# Reading the interface between a minibinder and a DUF86 protein

The target was a DUF86 domain-containing protein from Actinomycetes, possibly a single domain of it. Its site was largely helical and rich in arginine, with several hydrophobic and acidic side chains.

Target sequence: MNAHAGLEPGTVARLRDVHRLCLRAEALADRGREWFDSDPDLGVPHLAADSLVLKLGEAVRLPAEFLEERRADPTWRRAIGMRNRIAHEYDAVDYEIVWQVVSQHAGALRLTIEEVLGQEG

Starting minibinder, 86 residues: SEETLRRKAVEVLKITREVLEAGLPEGAAIVLEPEPGVKAVVIRYLGVVSIVVVVDEGSGVLYVELNPPNLEDALKAVEEAIESLQ

The predicted pose of the binder on its target:
Amino acid sequence: MNAHAGLEPGTVARLRDVHRLCLRAEALADRGREWFDSDPDLGVPHLAADSLVLKLGEAVRLPAEFLEERRADPTWRRAIGMRNRIAHEYDAVDYEIVWQVVSQHAGALRLTIEEVLGQEG
Amino acid sequence: SEETLRRKAVEVLKITREVLEAGLPEGAAIVLEPEPGVKAVVIRYLGVVSIVVVVDEGSGVLYVELNPPNLEDALKAVEEAIESLQ
């Protein structure tokens, strides 16, 4: 009965949410760094990235037991680090950290989730 | 210059090393900003020590990320980063 290596249905649902949000983060980053730094009046690219990073930060609040079982894996330690930075940066935004999240970390996390879920992206 | 970015990253990493040597309890979050544009964020969760350094010098940015699994490995990773940047 364990289609996902003994994962609880709620954890699977959250992993799928993270996967979807990572795809959106990658799409945002595909617009490039010049676009990301544009719009001096409203900072619309930064606001869009803030929304994605906030939603992703909530989604990566996976059960501690799930994360503890995987913290020996360097890729999952990076995911924990990403979760930590997002949770801490809630009010004080460093857009270099945000850019690294959307441009580099989201893709790596997506691939790692695909391995856990057995999906092809 | 790139040499200036590296020198400032080393300076905040040395402060980070002192914080790690003093001990970082589970759940701790520390921001080190010895001068404007030079920052390290150090967070411990589930044993993992997340370390990010950002040095922003107007015309250039340097970014370092480390996610060692415990404090002992964090000290080693910081020392290796310092050596790599010098």
């Amino acid at each position: 009965m364990n289609a996902h290596a003994g994962l609880e249905p709620g954890t699977v649902a959250r992993l799928r949410d993270v996967h979807r949000l990572c795809l959106r983060a990658e799409a945002l980053a595909d617009r490039g760094r010049e676009w990301f730094d544009s719009d001096p009046d409203l900072g619309v690219p930064h606001l869009a990235a803030d929304s994605l990073v906030l939603k992703l930060g909530e989604a990566v609040r996976l059960p501690a037991e799930f994360l503890e079982e995987r913290r020996a894996d360097p890729t999952w330690r990076r995911a924990i680090g990403m979760r930590n930075r997002i949770a801490h940066e809630y009010d004080a935004v460093d857009y270099e950290i945000v850019w690294q999240v959307v441009s580099q970390h989201a893709g790596a996390l997506r691939l790692t989730i695909e391995e856990v879920l057995g999906q092809e992206g | 210059s790139e040499e200036t970015l590296r020198r400032k990253a080393v300076e905040v990493l040395k402060i980070t090393r002192e914080v790690l040597e003093a001990g970082l309890p589970e759940g701790a979050a520390i921001v080190l900003e010895p001068e404007p544009g030079v920052k390290a964020v150090v967070i411990r969760y589930l044993g993992v020590v997340s370390i990010v350094v950002v040095v922003d010098e107007g015309s250039g940015v340097l970014y370092v990320e480390l996610n060692p699994p415990n404090l002992e490995d964090a000290l080693k990773a910081v020392e290796e980063a310092i050596e790599s940047l010098q």

The binder faced this site with four strands and adjoining loops. Its Leu46 and Val48 reached target Leu67 and Ile80 respectively, its Val52, Val54 and Tyr63 gathered around target Ile97, and its Glu65 paired with target Arg85. All structures and binding outcomes here were computed predictions, and none was measured.

## Round 1

Binder Val31 to Gln, Tyr63 to Gln and Glu65 to Tyr made the modelled interface deteriorate sharply. Tyr63 had rested against target Ile97 and Gln100, while Glu65 had formed a salt bridge with target Arg85 and a hydrogen bond to target His105. Val31 had no consistent partner. The variant could not be placed reliably, perhaps because an aromatic contact and a charge pair were disturbed together. The start remained the running best.

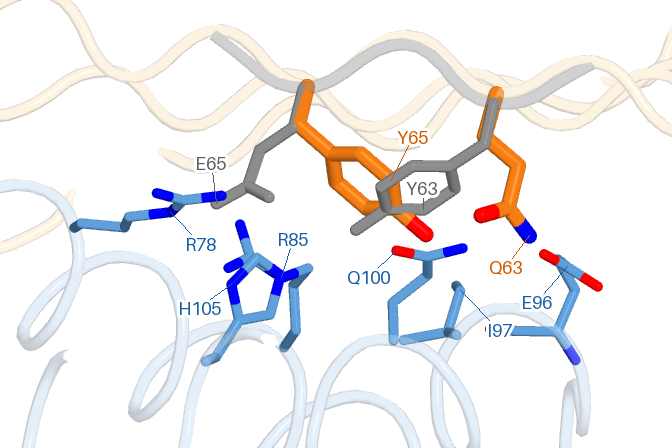
Glu65 to Tyr and Tyr63 to Gln, overlaid on the earlier pose, with old side chains gray, new ones orange, and target residues including Arg85, Ile97 and His105 blue. The close-ups each come from a single predicted structure, whose polar contacts are dashed; the text goes by what most predictions agree on, which may be fewer bonds.

## Round 2

With Val48 to Tyr, Val52 to Gln and Val54 to Arg, the design was expected to be a weaker binder. Tyr48 kept the valine's partners and added target Arg71, but neither Gln52 nor Arg54 retained contact with target Ile97. Binder Glu65 also lost its hydrogen bond. Polar side chains probably made poor cover for the hydrophobic isoleucine, although the edits were not separated.

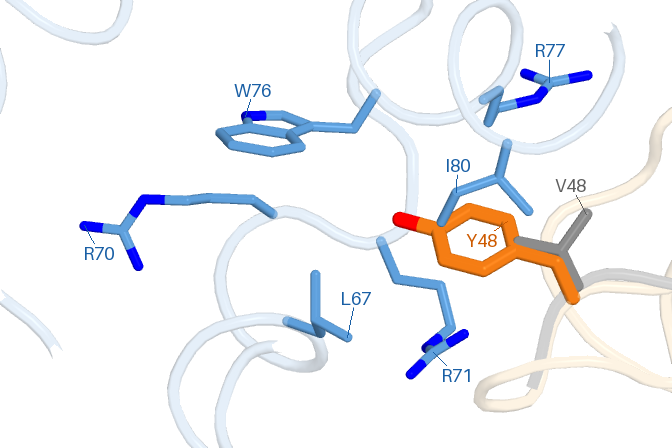
Val48 to Tyr near target Arg71, Arg77 and Ile80, with the old binder overlaid on the new pose.

## Round 3

Ala29 to Leu and Lys39 to Arg left the binder less likely to bind, by the model. Leu29 touched target His88, as alanine had. Arg39 kept the positive charge but lost lysine's salt bridge to target Asp94, only grazing that loop. Conserving a charge did not conserve its pairing, which may explain the decline.

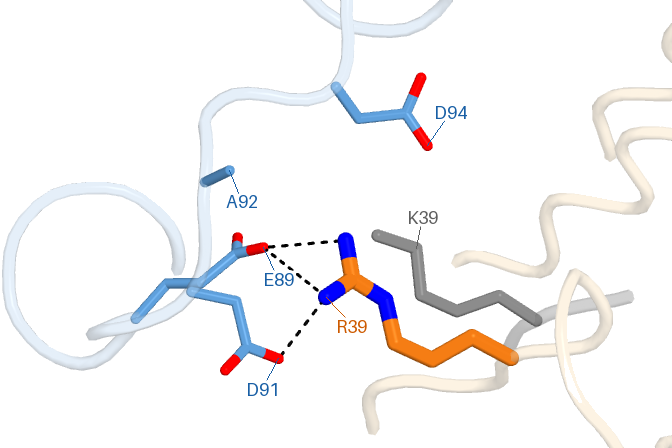
Lys39 to Arg beside target Glu89, Ala92 and Asp94.

## Round 4

Lys39 to Leu, Tyr63 to Phe and Asn67 to Arg gave what was expected to be a much weaker binder, with no dependable pose. Leucine could not replace the salt bridge to target Asp94, and phenylalanine lacked tyrosine's hydroxyl. Binder Asn67 had lain against target Arg77 and Arg78, where another arginine might be repelled. Any of these could have contributed.

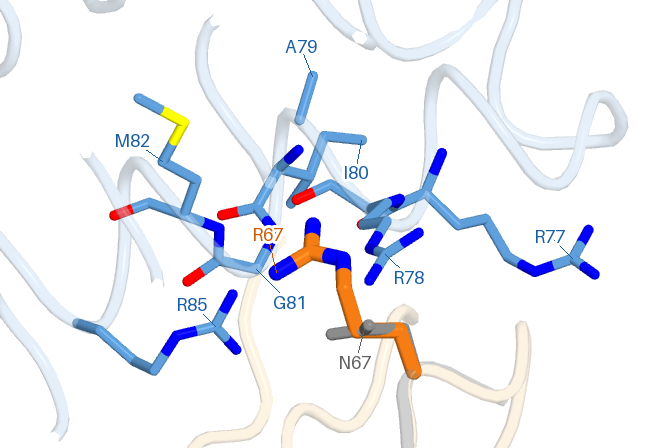
Asn67 to Arg, overlaid on the earlier pose, near target Arg77, Arg78 and Arg85.

## Round 5

Binder Tyr45 to Asp, on the second strand, improved the modelled interface. Tyrosine had simply leaned on target Asn84. Aspartate formed a salt bridge with target Arg83, a backbone hydrogen bond with target Asn84 and a hydrogen bond to target His88. Next door, binder Leu46 exchanged target Ala64 for Ile80 and Arg83. A short acidic side chain apparently suited this basic, polar patch, and the variant became the running best.

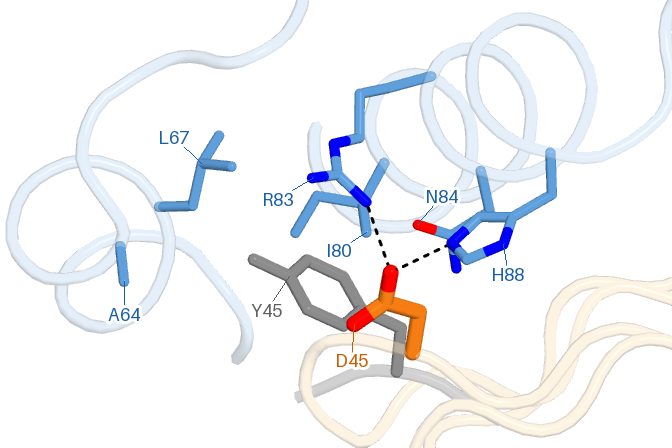
Tyr45 to Asp among target Arg83, Asn84 and His88.

## Round 6

After binder Asp45 to Asn and Asn67 to Asp, the modelled interface deteriorated. Asn45 hydrogen-bonded to target Asn84 but lacked the links to target Arg83 and His88, while Asp67 gained a salt bridge with target Arg85. Because asparagine resembles an uncharged aspartate, this suggested that charge mattered at binder position 45, though the second edit clouded the comparison.

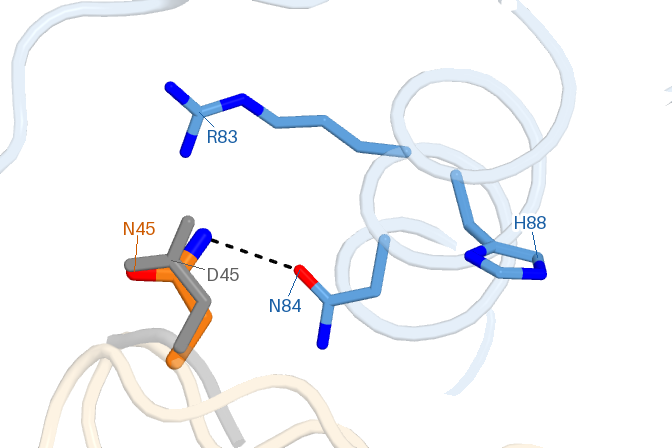
Asp45 to Asn beside target Arg83, Asn84 and His88.

## Round 7

Asn67 to Trp, in a binder loop, made binding less likely by the model. Asparagine had touched target Arg78 in the running best, and tryptophan extended to target Gly81 and Arg85 as well. Elsewhere the binder gained hydrogen bonds, while its Leu46 lost target Arg83. These contacts did not readily explain the decline.

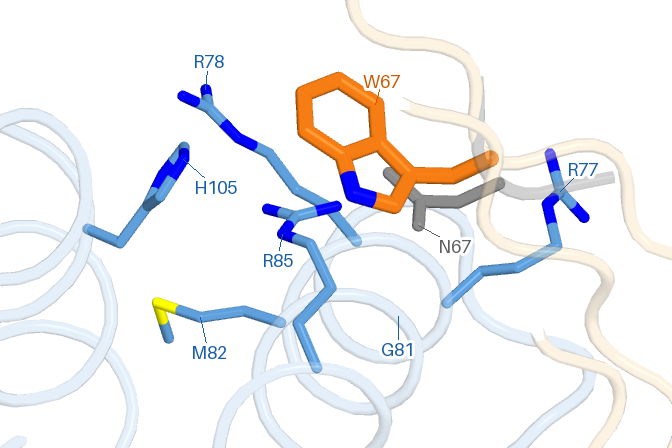
Asn67 to Trp near target Arg78, Gly81 and Arg85.

## Round 8

Leu46 to Tyr, Tyr63 to Ser and Asn67 to Met were predicted to weaken the binder greatly. Leu46 had nestled among target Leu67, Ile80 and Arg83, and the other two positions had met target Gln100 and Arg78. No trustworthy pose emerged. Crowding at position 46 and lost bulk at 63 were both plausible causes.

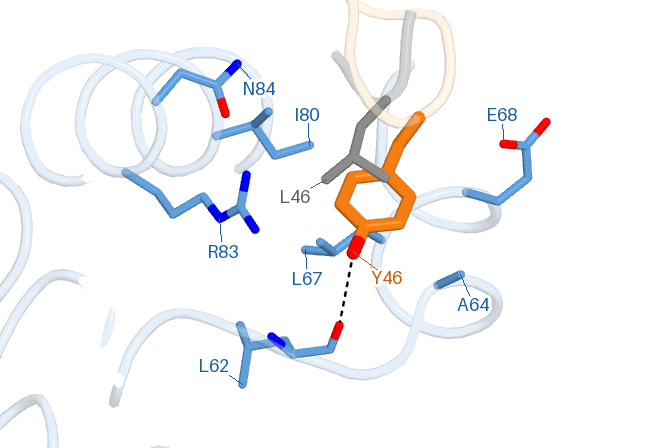
Leu46 to Tyr among target Leu67, Ile80 and Arg83.

## Round 9

Tyr63 to Thr, on the binder's fourth strand, caused the modelled interface to deteriorate. Tyrosine had lain against target Gln100, whereas threonine only brushed target Glu96 and Gln100. Binder Val48 also lost target Arg77. The shorter side chain probably could not span the gap that the ring had filled.

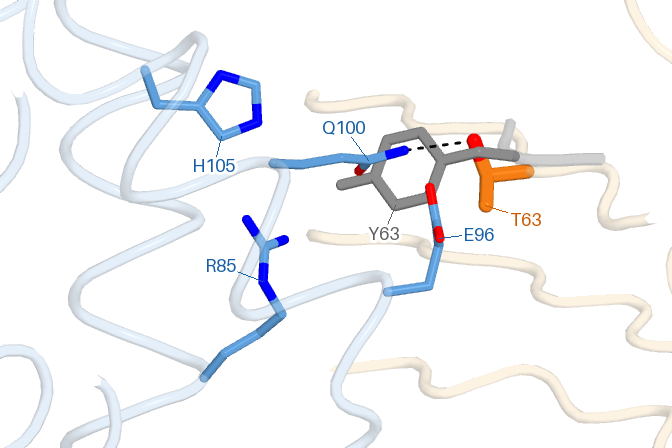
Tyr63 to Thr facing target Glu96 and Gln100.

## Round 10

Carrying Ala29 to Phe, Val48 to Ala and Ser50 to Asn, the binder was far less likely to bind, by the model. Ala29 had touched target His88 and Glu89, Val48 had covered target Arg77 and Ile80, and Ser50 had met target Gly81 and Asn84. The new pose was uncertain. Alanine may have left a hollow, or asparagine may have crowded the helix, but no edit could be singled out.

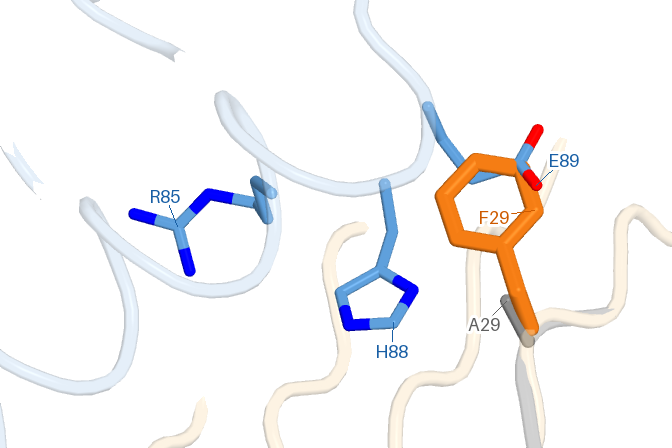
Ala29 to Phe, overlaid on the earlier pose, near target Arg85, His88 and Glu89.

## Round 11

Tyr63 to Arg alone produced a design expected to be a far weaker binder. The ring that had met target Gln100 was gone, and the complex could not be modelled with confidence. Length was evidently not enough: a flexible, positive side chain may have fitted poorly or been repelled by nearby target Arg85.

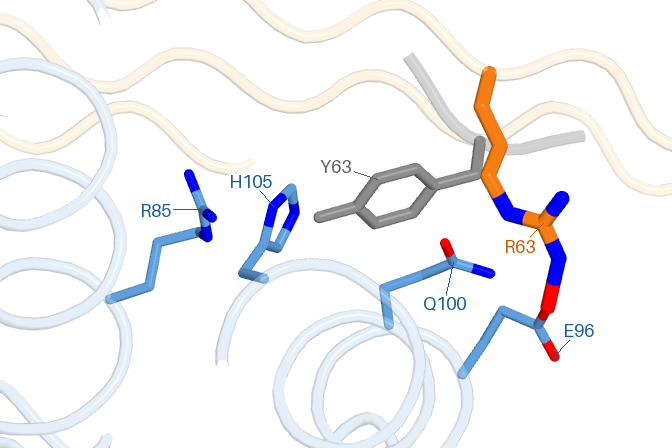
Tyr63 to Arg near target Arg85, Glu96 and Gln100.

## Round 12

Binder Val41 to Leu, Tyr63 to Phe and Asn67 to Leu yielded a poorer modelled interface. Leu41 lost valine's faint contact with target Ile97, Phe63 retained target Gln100, and binder Leu67 met target Gly81 as well as Arg78. Binder Asp45 lost its hydrogen bond to target His88, so part of the cost may have arisen away from the edits.

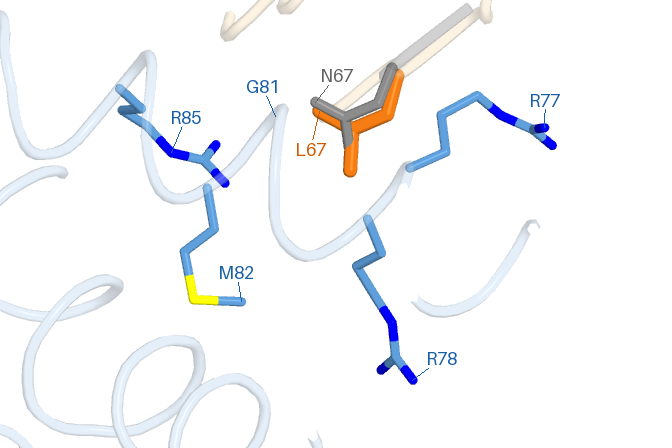
Asn67 to Leu beside target Arg78 and Gly81.

## Round 13

With Val41 to Tyr, Ile43 to Ser and Asp56 to Tyr, the design was expected to be a stronger binder. On the second strand, Tyr41 reached target Arg85, Glu89 and Ile97, where valine had scarcely made contact. Both new tyrosines hydrogen-bonded to target Asp94. Ser43 gave up most of isoleucine's contacts, binder Lys39 lost its salt bridge, and binder Asp45 lost its hydrogen bonds.

The tyrosines' reach, and the removal of a negative charge near target Asp94, may have outweighed those losses. All three edits were carried forward in the new running best.

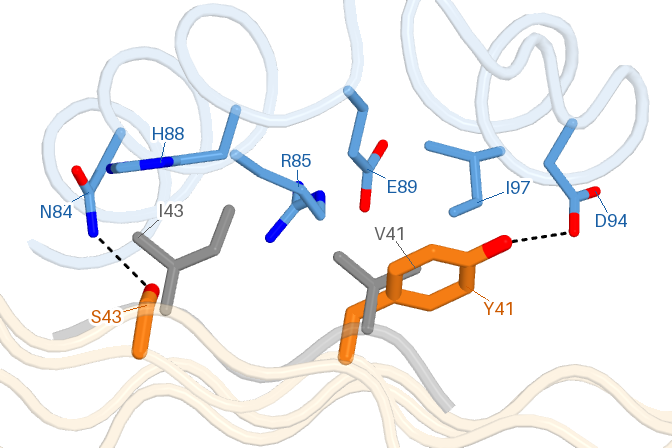
Val41 to Tyr and Ile43 to Ser with target Asn84, Arg85, Glu89, Asp94 and Ile97.

## Round 14

Leu46 to Glu, in a binder loop, lowered the modelled likelihood of binding. Glutamate kept the backbone hydrogen bond to target Arg71 and added a salt bridge with target Arg83, but gave up leucine's contacts with target Leu67, Glu68 and Ile80. Hydrophobic cover seemed to be worth more here than another charge pair.

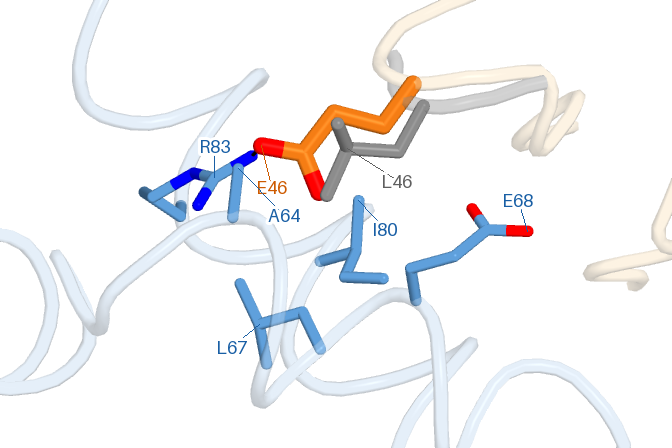
Leu46 to Glu among target Leu67, Glu68, Ile80 and Arg83.

## Round 15

Binder Ala29 to Phe, Leu46 to Glu and Gln86 to Glu left the modelled interface about as good as before. Glu46 repeated the previous round's exchange, and position 86 had no lasting partner in either form. Phe29 spread beyond target His88 to Arg85 and Glu89, so its ring was the likelier of the two added edits to have offset the loss of leucine. The running best was unchanged.

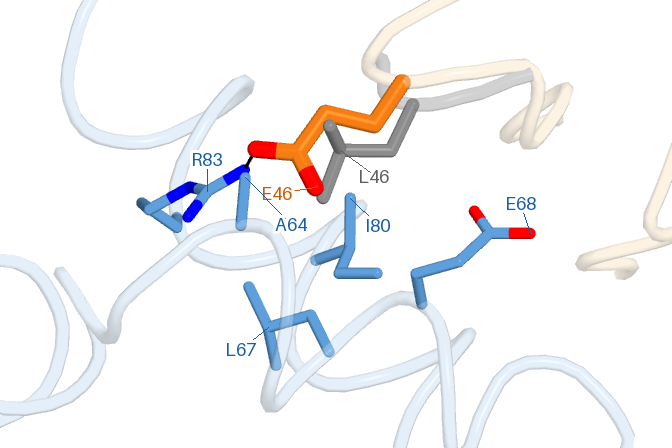
Leu46 to Glu beside target Leu67, Ile80 and Arg83.

## Round 16

Following binder Arg44 to His, Ser50 to Ala and Glu65 to Arg, the modelled interface deteriorated severely, and no reliable pose remained. Arg44 had only skimmed target Asn84, but Ser50 and Glu65 had both engaged target Arg85. Reversing the charge at position 65 plausibly turned attraction into repulsion, though that edit was not tried alone.

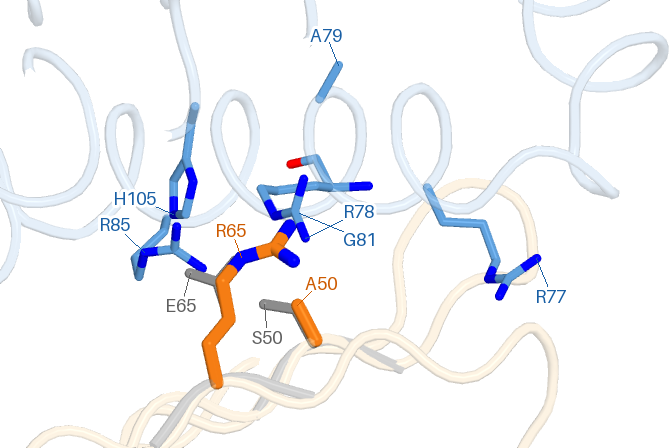
Glu65 to Arg and Ser50 to Ala, overlaid on the earlier pose, near target Arg78, Arg85 and His105.

## Round 17

Tyr41 to Lys and Val48 to Leu made the binder much less likely to bind, by the model. Lys41 formed a salt bridge with target Glu89 and still touched target Ile97, but lost target Arg85 and Asp94. Leu48 added target Arg71, while binder Asp45 lost target Ile80. Removing the ring or enlarging position 48 may have spoiled the fit.

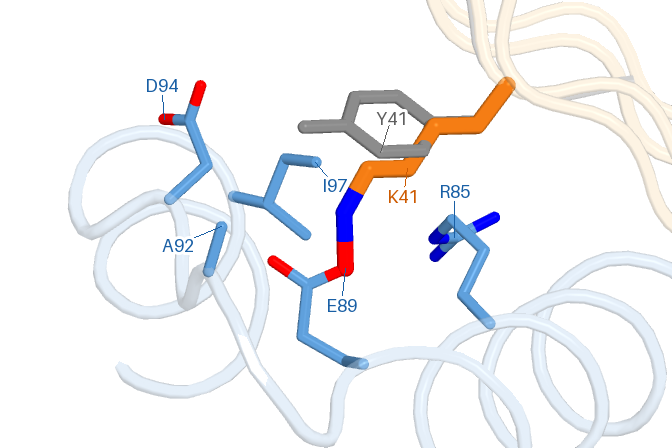
Tyr41 to Lys near target Arg85, Glu89, Asp94 and Ile97.

## Round 18

Binder Arg44 to Lys and Ser50 to Ala left predicted binding essentially unchanged, and neither was kept. Lys44 had no regular partner, and Ala50 lacked serine's hydrogen bond to target Arg85. That bond therefore seemed dispensable, pointing toward the other edits as the source of the decline in round 16.

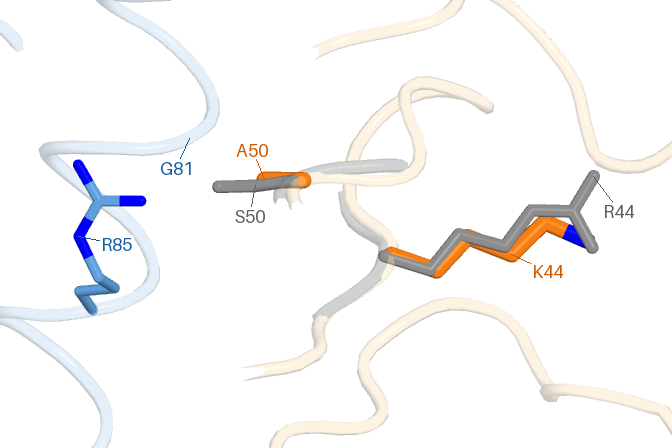
Ser50 to Ala and Arg44 to Lys, with target Gly81 and Arg85.

## Round 19

After binder Ala29 to Tyr and Glu57 to Asp, the modelled interface improved. On the first strand, alanine had touched only target His88, whereas tyrosine also lay against target Arg85 and Glu89 and hydrogen-bonded to the latter. Binder Tyr41 lost its hydrogen bond to target Asp94. Loop position 57 had no consistent contact before or after, making Tyr29 the likelier contributor, though it was not isolated. Both edits were kept.

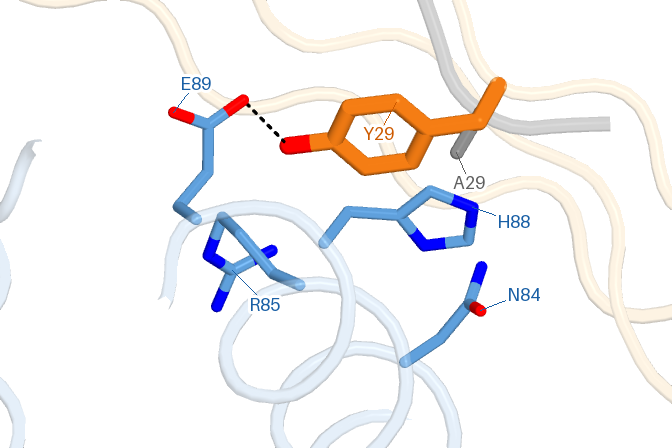
Ala29 to Tyr beside target Arg85, His88 and Glu89.

## What this target wants from a binder

The round 19 design was the best overall and was expected to be a far stronger binder than the start. It carried Ala29 to Tyr, Val41 to Tyr, Ile43 to Ser, Tyr45 to Asp, Asp56 to Tyr and Glu57 to Asp.

Final sequence: SEETLRRKAVEVLKITREVLEAGLPEGAYIVLEPEPGVKAYVSRDLGVVSIVVVVYDGSGVLYVELNPPNLEDALKAVEEAIESLQ

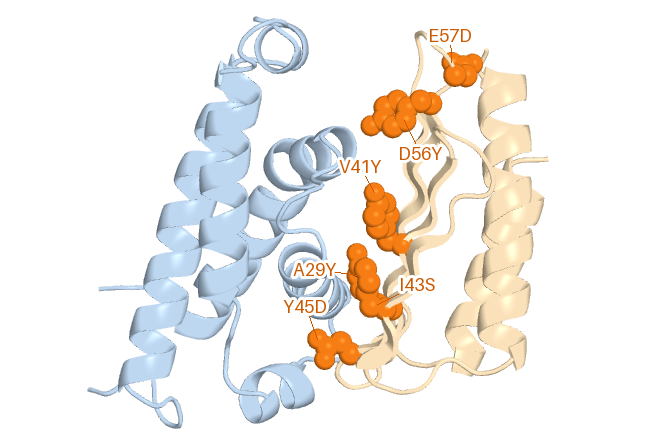
The final complex, with the target pale blue, the binder pale orange and side chains that differ from the start as orange spheres.

The predictions favored acidic side chains at particular places: binder Asp45 opposite target Arg83, and binder Glu65 opposite target Arg85. They favored hydrophobic cover elsewhere, with binder Leu46 and Val48 over the target's Leu67 and Ile80 patch, and binder Val52 and Val54 over target Ile97. Tyrosine fared best at binder position 63, against target Gln100. Tyrosines at binder positions 29, 41 and 56 appeared to suit the target stretch from Arg85 to Asp94, offering both a ring and a hydroxyl, although that evidence came from combined edits.

The predictions disfavored a small or positive side chain at binder position 63, and trading binder Leu46 for a salt bridge. Designs with polar residues at binder positions 52 and 54, arginine at 65, or any tested replacement of Asn67 also fared worse, mostly alongside other edits. A new contact was best judged against the contacts it displaced.